A nanobody against a PAS domain S-box protein

The starting design was a nanobody of 116 residues, modelled with all three of its CDR loops against a PAS domain S-box protein from Bacteroidota. The target sequence may represent a single domain of that protein.

Target: MIDLRESQRVKALLENSPENFEQIIEETSLAICVTNQHGNYSAVNENYLRLYGYERDEMIGASFLIVVPEDDQDRLQDLHDIFMKLKDEIMRNWEVKNKDGHTFTISADAGFSPDIMGQPHKVTFIWPDDESDQRRMRER

Starting nanobody: EVQLQASGGGLVQAGGSLRLSCAASRSISGILYDGWYRQAPGKQRELVASINGFDKLKYPDSVKGRFAISRDNAENTVYLQMNSLKPEDTAVYYCNTELLNGRQFWGQGTQVTVSS

The predicted pose of the binder on its target:
């Protein structure tokens, strides 16, 4: 289960100093991605890269749907679009896939930022449910 | 606990119309989708109409232009208007509500039978 105290701490730092977002998202145990209004990655932290098995330049600019099973892609795109409009933060569980196509479950929290790179973004905070996926996220 | 009650099915001749209703036992907040699904014997359940929390509508090509979903929030009811019915529309129809948090509610099915 994701630690909502930690996601809230990071949200507060991003609100106060959005220009420092790249450093802020790295100083946490959570996996974090930052998506623009269309759902394309503007930034990810190292935990996110290790969790999903991608290189940074493979993710930046790509759709977040690359980590979403095909049957769920329309649903998650709709959810992202609704979030960008309502700005409602929701803790929710998802089945996701890594680069190799292996599926696993996560818990997620989200926050809205109007100011990252001067544009509206969704910031998603992720914690994998299984200890093996948690260990892989932490290992170098 | 929210309960959904689907009604309005029946026997109709090809070219006819039916209106299905899905009444919720109480008001529901945080809706991602309201939808209608159908399942014919030996086939998988398929979506036939959905309306999201901002009234964006989706229909598969097989029913587009013939079916219309609508929602009455004051009555906690979702409707499916089915026009120009074909024998291929024969199925049990189910309503569903999915919340933003992923929780889902399903109604009991209502049988629609379209005779040639």
């Amino acid at each position: 289960m994701i630690d909502l105290r930690e996601s809230q701490r990071v949200k507060a730092l991003l609100e106060n100093s959005p220009e420092n977002f790249e450093q802020i998202i790295e100083e946490t145990s959570l996996a974090i991605c930052v998506t623009n209004q269309h759902g394309n990655y503007s930034a990810v932290n190292e935990n996110y890269l290790r969790l999903y098995g991608y290189e940074r330049d493979e993710m930046i600019g790509a759709s977040f749907l690359i980590v979403v099973p095909e049957d769920d892609q329309d649903r998650l795109q709709d959810l992202h679009d609704i979030f960008m409009k309502l700005k409602d933060e929701i803790m929710r569980n998802w089945e996701v896939k890594n680069k190799d196509g292996h599926t696993f479950t996560i818990s997620a929290d989200a926050g809205f930022s109007p100011d990252i790179m001067g544009q509206p973004h969704k910031v998603t905070f992720i914690w994998p449910d299984d200890e093996s996926d948690q260990r892989r996220m932490r290992e170098r | 606990e929210v309960q959904l009650q689907a009604s309005g099915g029946g026997l109709v001749q090809a070219g006819g119309s039916l209106r299905l209703s899905c009444a919720a036992s109480r008001s529901i907040s945080g809706i991602l989708y309201d939808g209608w699904y159908r399942q014919a014997p030996g086939k998988q359940r398929e979506l036939v109409a959905s309306i999201n929390g901002f009234d964006k509508l989706k229909y598969p090509d097989s029913v587009k232009g013939r079916f219309a979903i609508s929602r009455d929030n004051a009555e906690n009811t979702v409707y499916l208007q089915m026009n120009s019915l074909k024998p291929e529309d024969t199925a049990v129809y189910y309503c569903n509500t999915e919340l933003l948090n992923g929780r889902q509610f399903w109604g009991q099915g209502t049988q629609v039978t379209v005779s040639s």

Residues are numbered sequentially along each chain, without an antibody numbering scheme. All structures and outcomes here were computed by prediction, and none was confirmed by experiment.

The nanobody lay mainly along a helical stretch of the target. In CDR1, Leu32 rested on target Leu79 and Tyr33 hydrogen-bonded to Asp78. In CDR2, Phe54 covered target Ile82 and Lys85, while Lys56 paired with Asp78. In CDR3, Glu98 formed salt bridges with target Arg75 and Arg92, and Leu100 nestled against Leu79, Ile82 and Ile90, its backbone hydrogen-bonded to Arg92 on a strand.

The first mutant, Gly30Arg, altered a CDR1 glycine that had no lasting contact with the target. It scored above the starting design and became the current lead. The arginine lay against Asp88, in a target loop, and formed a salt bridge with it. A long, positive side chain apparently reached an acidic partner that glycine had left unused.

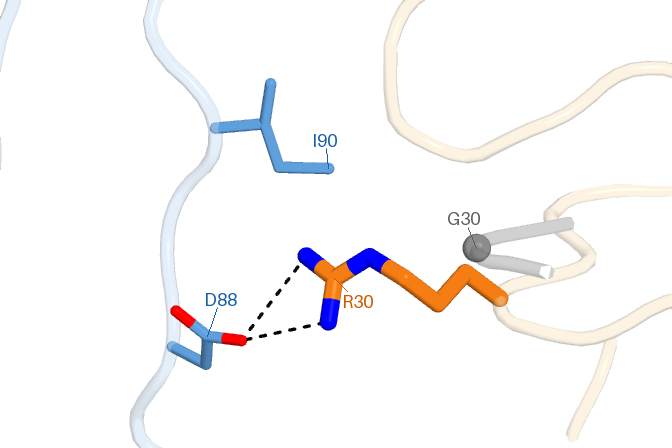
Gly30Arg beside target Asp88 and Ile90, with the old side chain in gray, the new one in orange and target residues in blue. Here and below, any dashes link polar atoms that lie close in one sampled model; the discussion ignores those that don't recur across predictions.

Gly102Asn changed a CDR3 residue that only grazed target Arg92. The edit was predicted to be severely damaging and was dropped. The asparagine did hydrogen-bond to Arg92, so the contacts do not explain the loss. The loop may need a backbone shape that glycine adopts most easily.

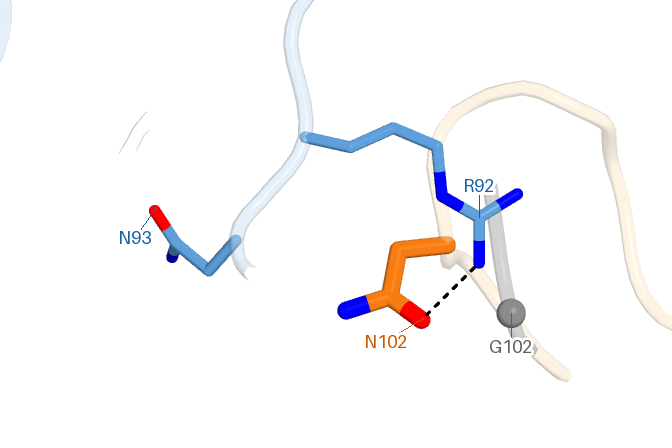
Gly102Asn with target Arg92 and Asn93.

Leu32Pro replaced the CDR1 leucine that sat against target Asp78 and Leu79. This mutant scored far below the current lead, and no reliable binding arrangement emerged. Proline has a shorter nonpolar reach and restricts the backbone, either of which could have unsettled the loop.

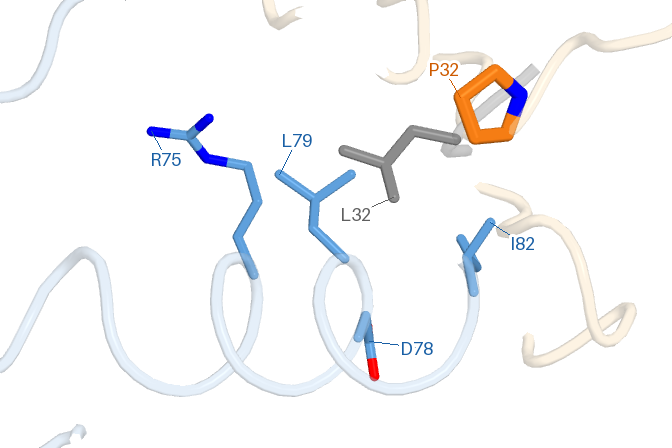
Leu32Pro with target Arg75, Asp78, Leu79 and Ile82.

Gly102Ser returned to the glycine at the edge of target Arg92. Predicted binding was weaker, though less drastically than with asparagine, and glycine stayed. Serine also hydrogen-bonded to Arg92. Both results suggest that a side chain here costs more than that bond repays.

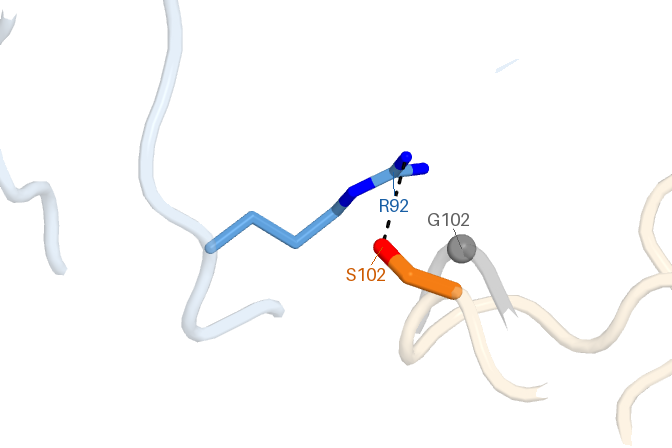
Gly102Ser with target Arg92.

In Tyr33Arg/Asn52Ser/Arg103Ala, the original tyrosine had leaned on target Arg75 and Asp78 and hydrogen-bonded to the latter. Asn52 had only brushed Asp78, and Arg103 had no regular partner. The mutant was inferior by the score and was set aside. Arg33 lost the bond to Asp78 and brought its positive charge close to target Arg75, while Ser52 and Ala103 remained peripheral. Nearby, binder Phe54 exchanged contact with Leu86 for Asp81. Charge repulsion is a plausible cause, although the three edits cannot be separated.

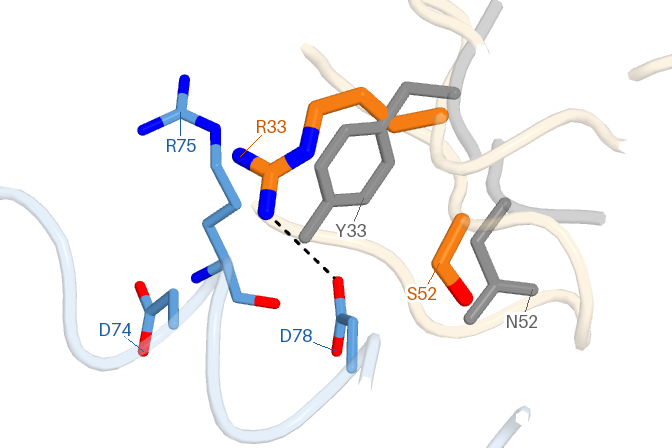
Tyr33Arg and Asn52Ser with target Asp74, Arg75 and Asp78.

Tyr33Ile changed only that tyrosine, with its contacts to target Arg75 and Asp78. It was predicted to be highly deleterious. The isoleucine made no consistent contact, and the nanobody docked differently. Both replacements at this position lost the hydrogen bond to Asp78, suggesting that the retained tyrosine, with its ring and hydroxyl, helps orient the binder.

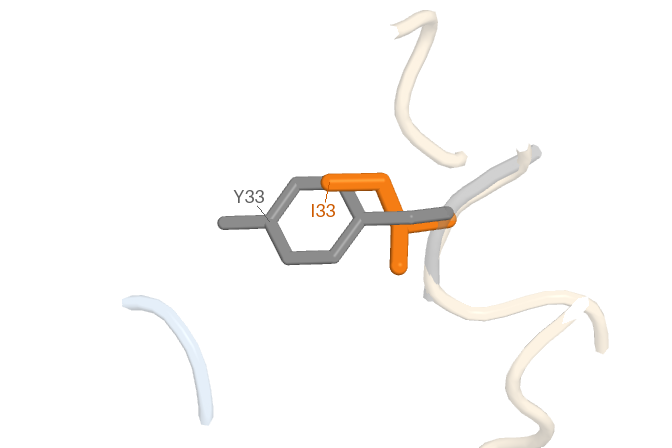
Tyr33Ile with the old binder laid onto the new pose and no target residue near enough to draw.

Arg30Lys/Asn52Phe/Leu100Phe involved all three loops. Arg30 had paired with target Asp88, Asn52 had skimmed Asp78, and Leu100 had touched Leu79 and Ile82 while bonding to Arg92 through its backbone. Predicted binding was much weaker, and the lead stood. The mutant had no dependable pose, so no single edit can be blamed. The new rings may have crowded the interface, or lysine may have substituted poorly for arginine.

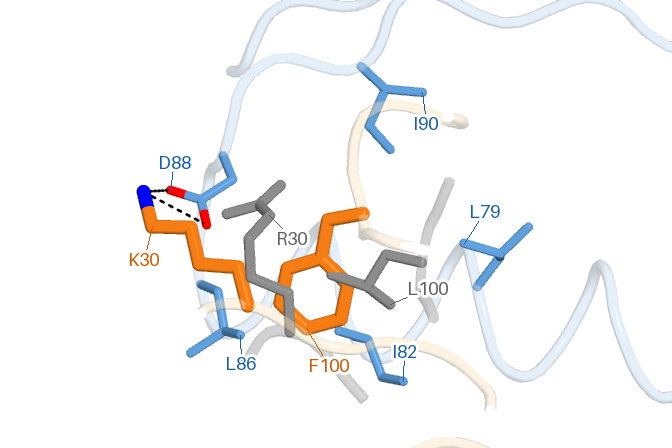
Leu100Phe and Arg30Lys with target Leu79, Ile82, Leu86, Asp88 and Ile90.

Gly53Tyr added a side chain at a CDR2 position that had no persistent target contact. The edit was predicted to be advantageous and joined Arg30 in the current lead. The tyrosine settled on target Ile82 and Leu86. Its neighbor Phe54 gave up Leu86 and gained Asp81, and binder Lys56 lost its salt bridge to Asp78. Covering the nonpolar face of the helix with another aromatic ring probably outweighed that loss.

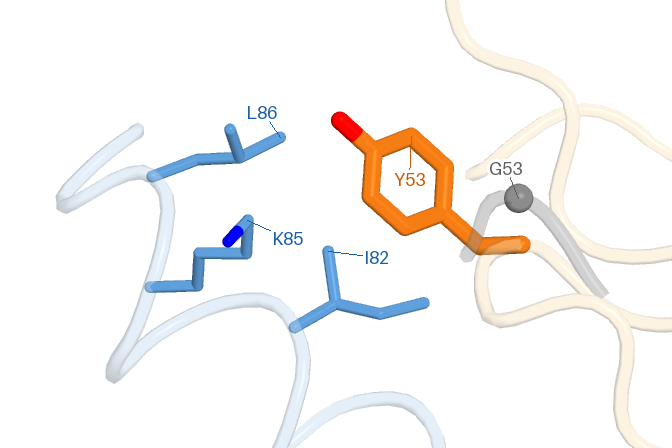
Gly53Tyr with target Ile82, Lys85 and Leu86.

Gln104Asn shortened a CDR3 residue that did not engage the target. It was predicted to be neutral and was not kept. The asparagine also stayed clear of the target, which probably left little to change.

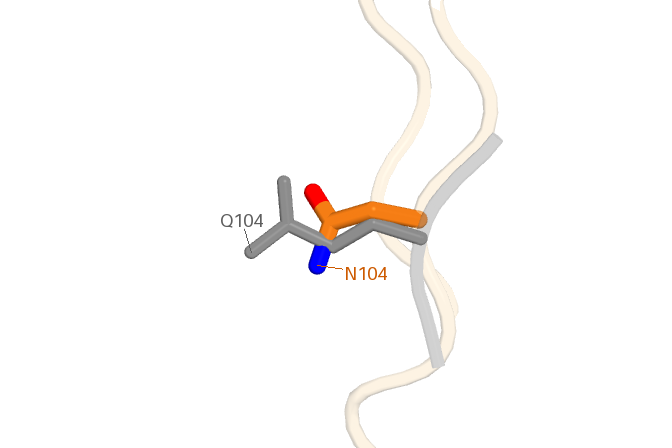
Gln104Asn, with no target residue close enough to be shown.

Asn101Ser modified a CDR3 residue in light contact with target Ile90 and Arg92. It scored about level with the current lead, which was retained. Serine made the same faint contacts, so either small polar residue seemed adequate.

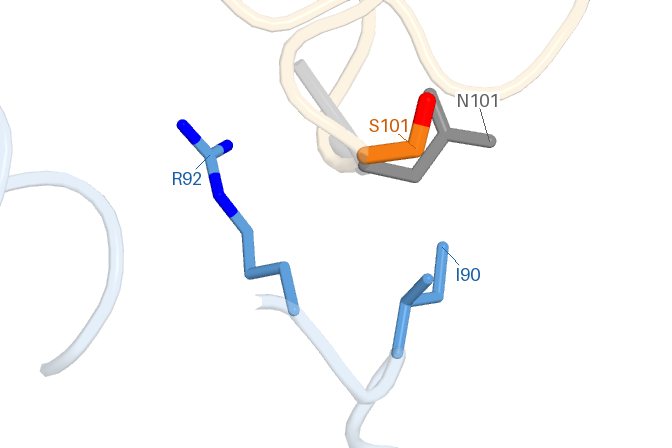
Asn101Ser with target Ile90 and Arg92.

Ile28Leu/Leu100Ser/Asn101Ser combined that edit with two others. Ile28 had been out of contact, Leu100 had lain on target Ile82 and Ile90 with its backbone bonded to Arg92, and Asn101 had grazed Ile90 and Arg92. The mutant was superior by the score, and all three edits entered the current lead. Ser100 kept the backbone bond and added a hydrogen bond to Asp88, while Leu28 and Ser101 made little or no contact. Binder Arg30 now also lay against Leu86 and bonded to its backbone, and Leu32 reached Ile82. Since Asn101Ser alone had been neutral, a closer polar fit around Ser100 is an appealing explanation, but no mutant isolated it.

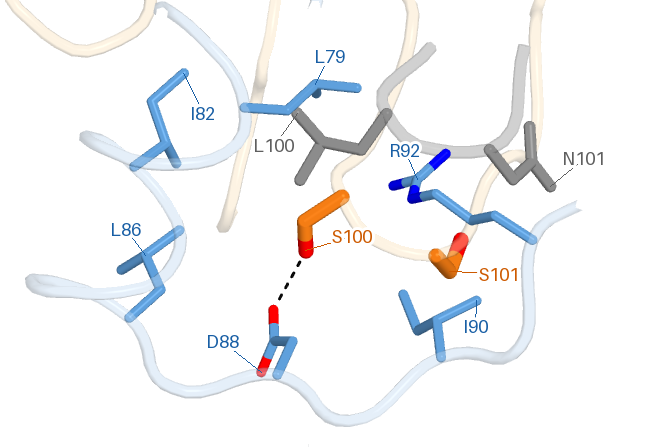
Leu100Ser and Asn101Ser with target Leu79, Ile82, Leu86, Asp88, Ile90 and Arg92.

Asp55Gly removed a CDR2 side chain with no steady partner on the target. It was predicted to be tolerated, without a gain, and was not adopted. Glycine made no contact either, so the charge appeared dispensable.

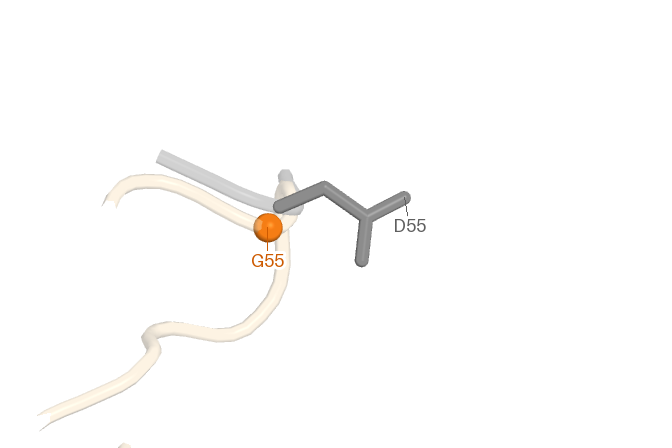
Asp55Gly, with no target residue within drawing range.

Asp34Asn neutralized a CDR1 aspartate that likewise stood apart from the target. Predicted binding was essentially unchanged, and the lead kept its aspartate. Asparagine found no partner, consistent with a position outside the contact surface.

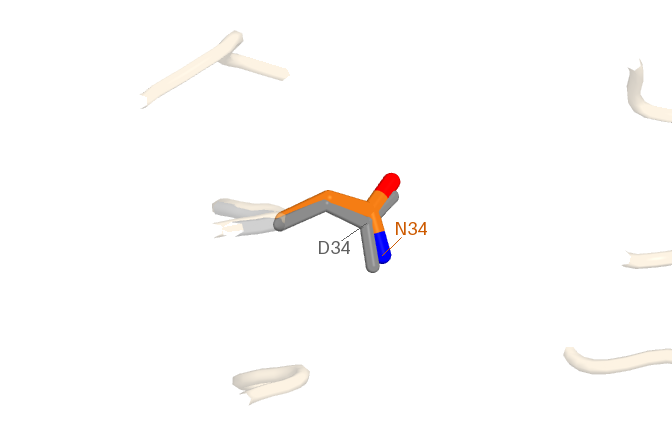
Asp34Asn, with no target residue near enough to appear.

Arg30Ile replaced the arginine that bridged to target Asp88, rested on Leu86 and bonded to its backbone. The mutant scored far below the current lead and was discarded. Isoleucine still touched Leu86 but could make neither polar interaction, and binder Ser100 lost its bonds to Asp88 and Arg92 as well. The arginine thus seemed to support a network shared by CDR1 and CDR3, which nonpolar contact alone could not sustain.

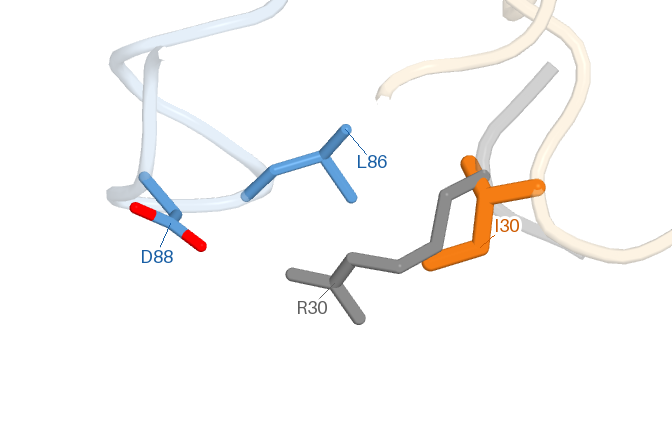
Arg30Ile with target Leu86 and Asp88.

Arg30Tyr/Leu32Val/Phe54Ile changed the same arginine, partner of target Leu86 and Asp88, together with Leu32, which contacted Leu79 and Ile82, and Phe54, which spanned Asp81, Ile82 and Lys85. The combination was predicted to be very damaging, yielded no trustworthy pose and was rejected. Losing the salt bridge while shrinking two nonpolar side chains probably removed too much support, though the share of each edit is unknown.

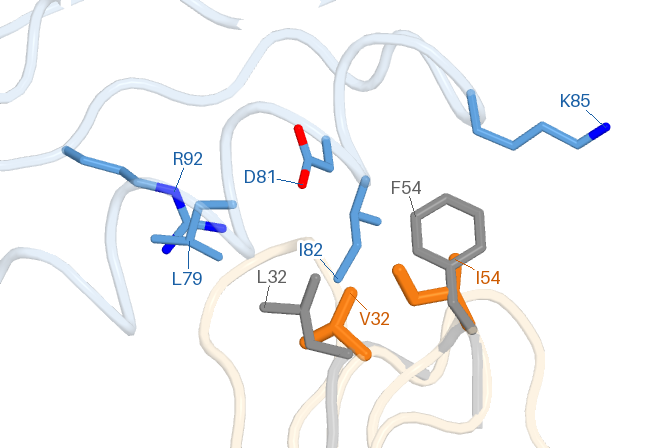
Leu32Val and Phe54Ile, laid onto the earlier design's pose, with target Leu79, Asp81, Ile82, Lys85 and Arg92.

Ser101Trp enlarged a CDR3 residue that just brushed target Ile90. It was inferior by the score, so serine remained. The tryptophan only skimmed Asp88 and Glu89, while binder Leu32 lost Leu79 and Ser100 lost its backbone bond to Arg92. The bulky ring probably displaced its neighbors without finding a pocket of its own.

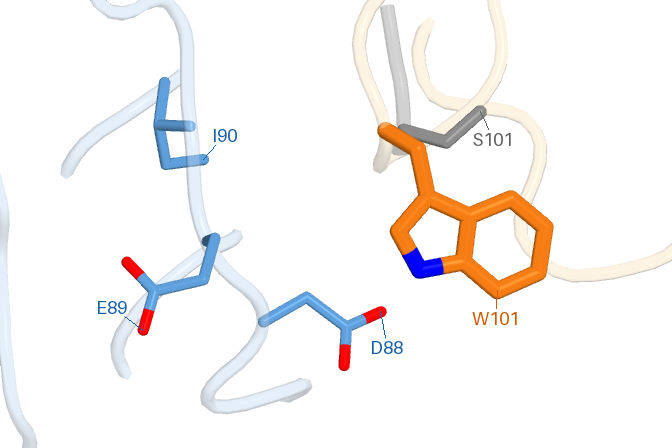
Ser101Trp with target Asp88, Glu89 and Ile90.

The best design overall carried Ile28Leu/Gly30Arg/Gly53Tyr/Leu100Ser/Asn101Ser. It scored far above the starting nanobody, and its interface was predicted with moderate confidence.

Final nanobody: EVQLQASGGGLVQAGGSLRLSCAASRSLSRILYDGWYRQAPGKQRELVASINYFDKLKYPDSVKGRFAISRDNAENTVYLQMNSLKPEDTAVYYCNTELSSGRQFWGQGTQVTVSS

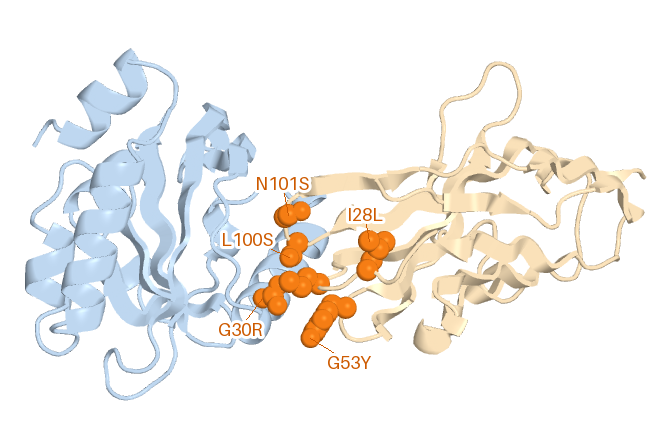
The whole final complex, with the target in pale blue, the binder in pale orange and side chains that differ from the start as orange spheres.

For this target, the predictions favor nonpolar cover over the helix, bordered by matched polar contacts. Binder Leu32 supplied an aliphatic side chain for target Leu79 and Ile82, and the aromatic Tyr53 and Phe54 together covered Asp81, Ile82, Lys85 and Leu86. At the adjoining loop, the favored arrangement was an arginine at binder position 30, engaging Asp88 and the Leu86 backbone, with a small polar Ser100 bonding to Asp88 and, through its backbone, to Arg92. Toward the other end, Tyr33 offered a ring and a hydrogen bond to target Asp78. In the final model, binder Lys56, Lys58 and Glu98 paired with target Asp78, Asp74 and Arg75, respectively, although none was edited to test its worth.

The predictions disfavor proline at binder position 32, a purely nonpolar residue at 30, loss of the tyrosine at 33 and probably any positive charge close to target Arg75. They also favor keeping position 101 small and position 102 as glycine, where even a new hydrogen bond came with weaker predicted binding. The edits tried at 34, 55 and 104, away from the contact surface, made little difference.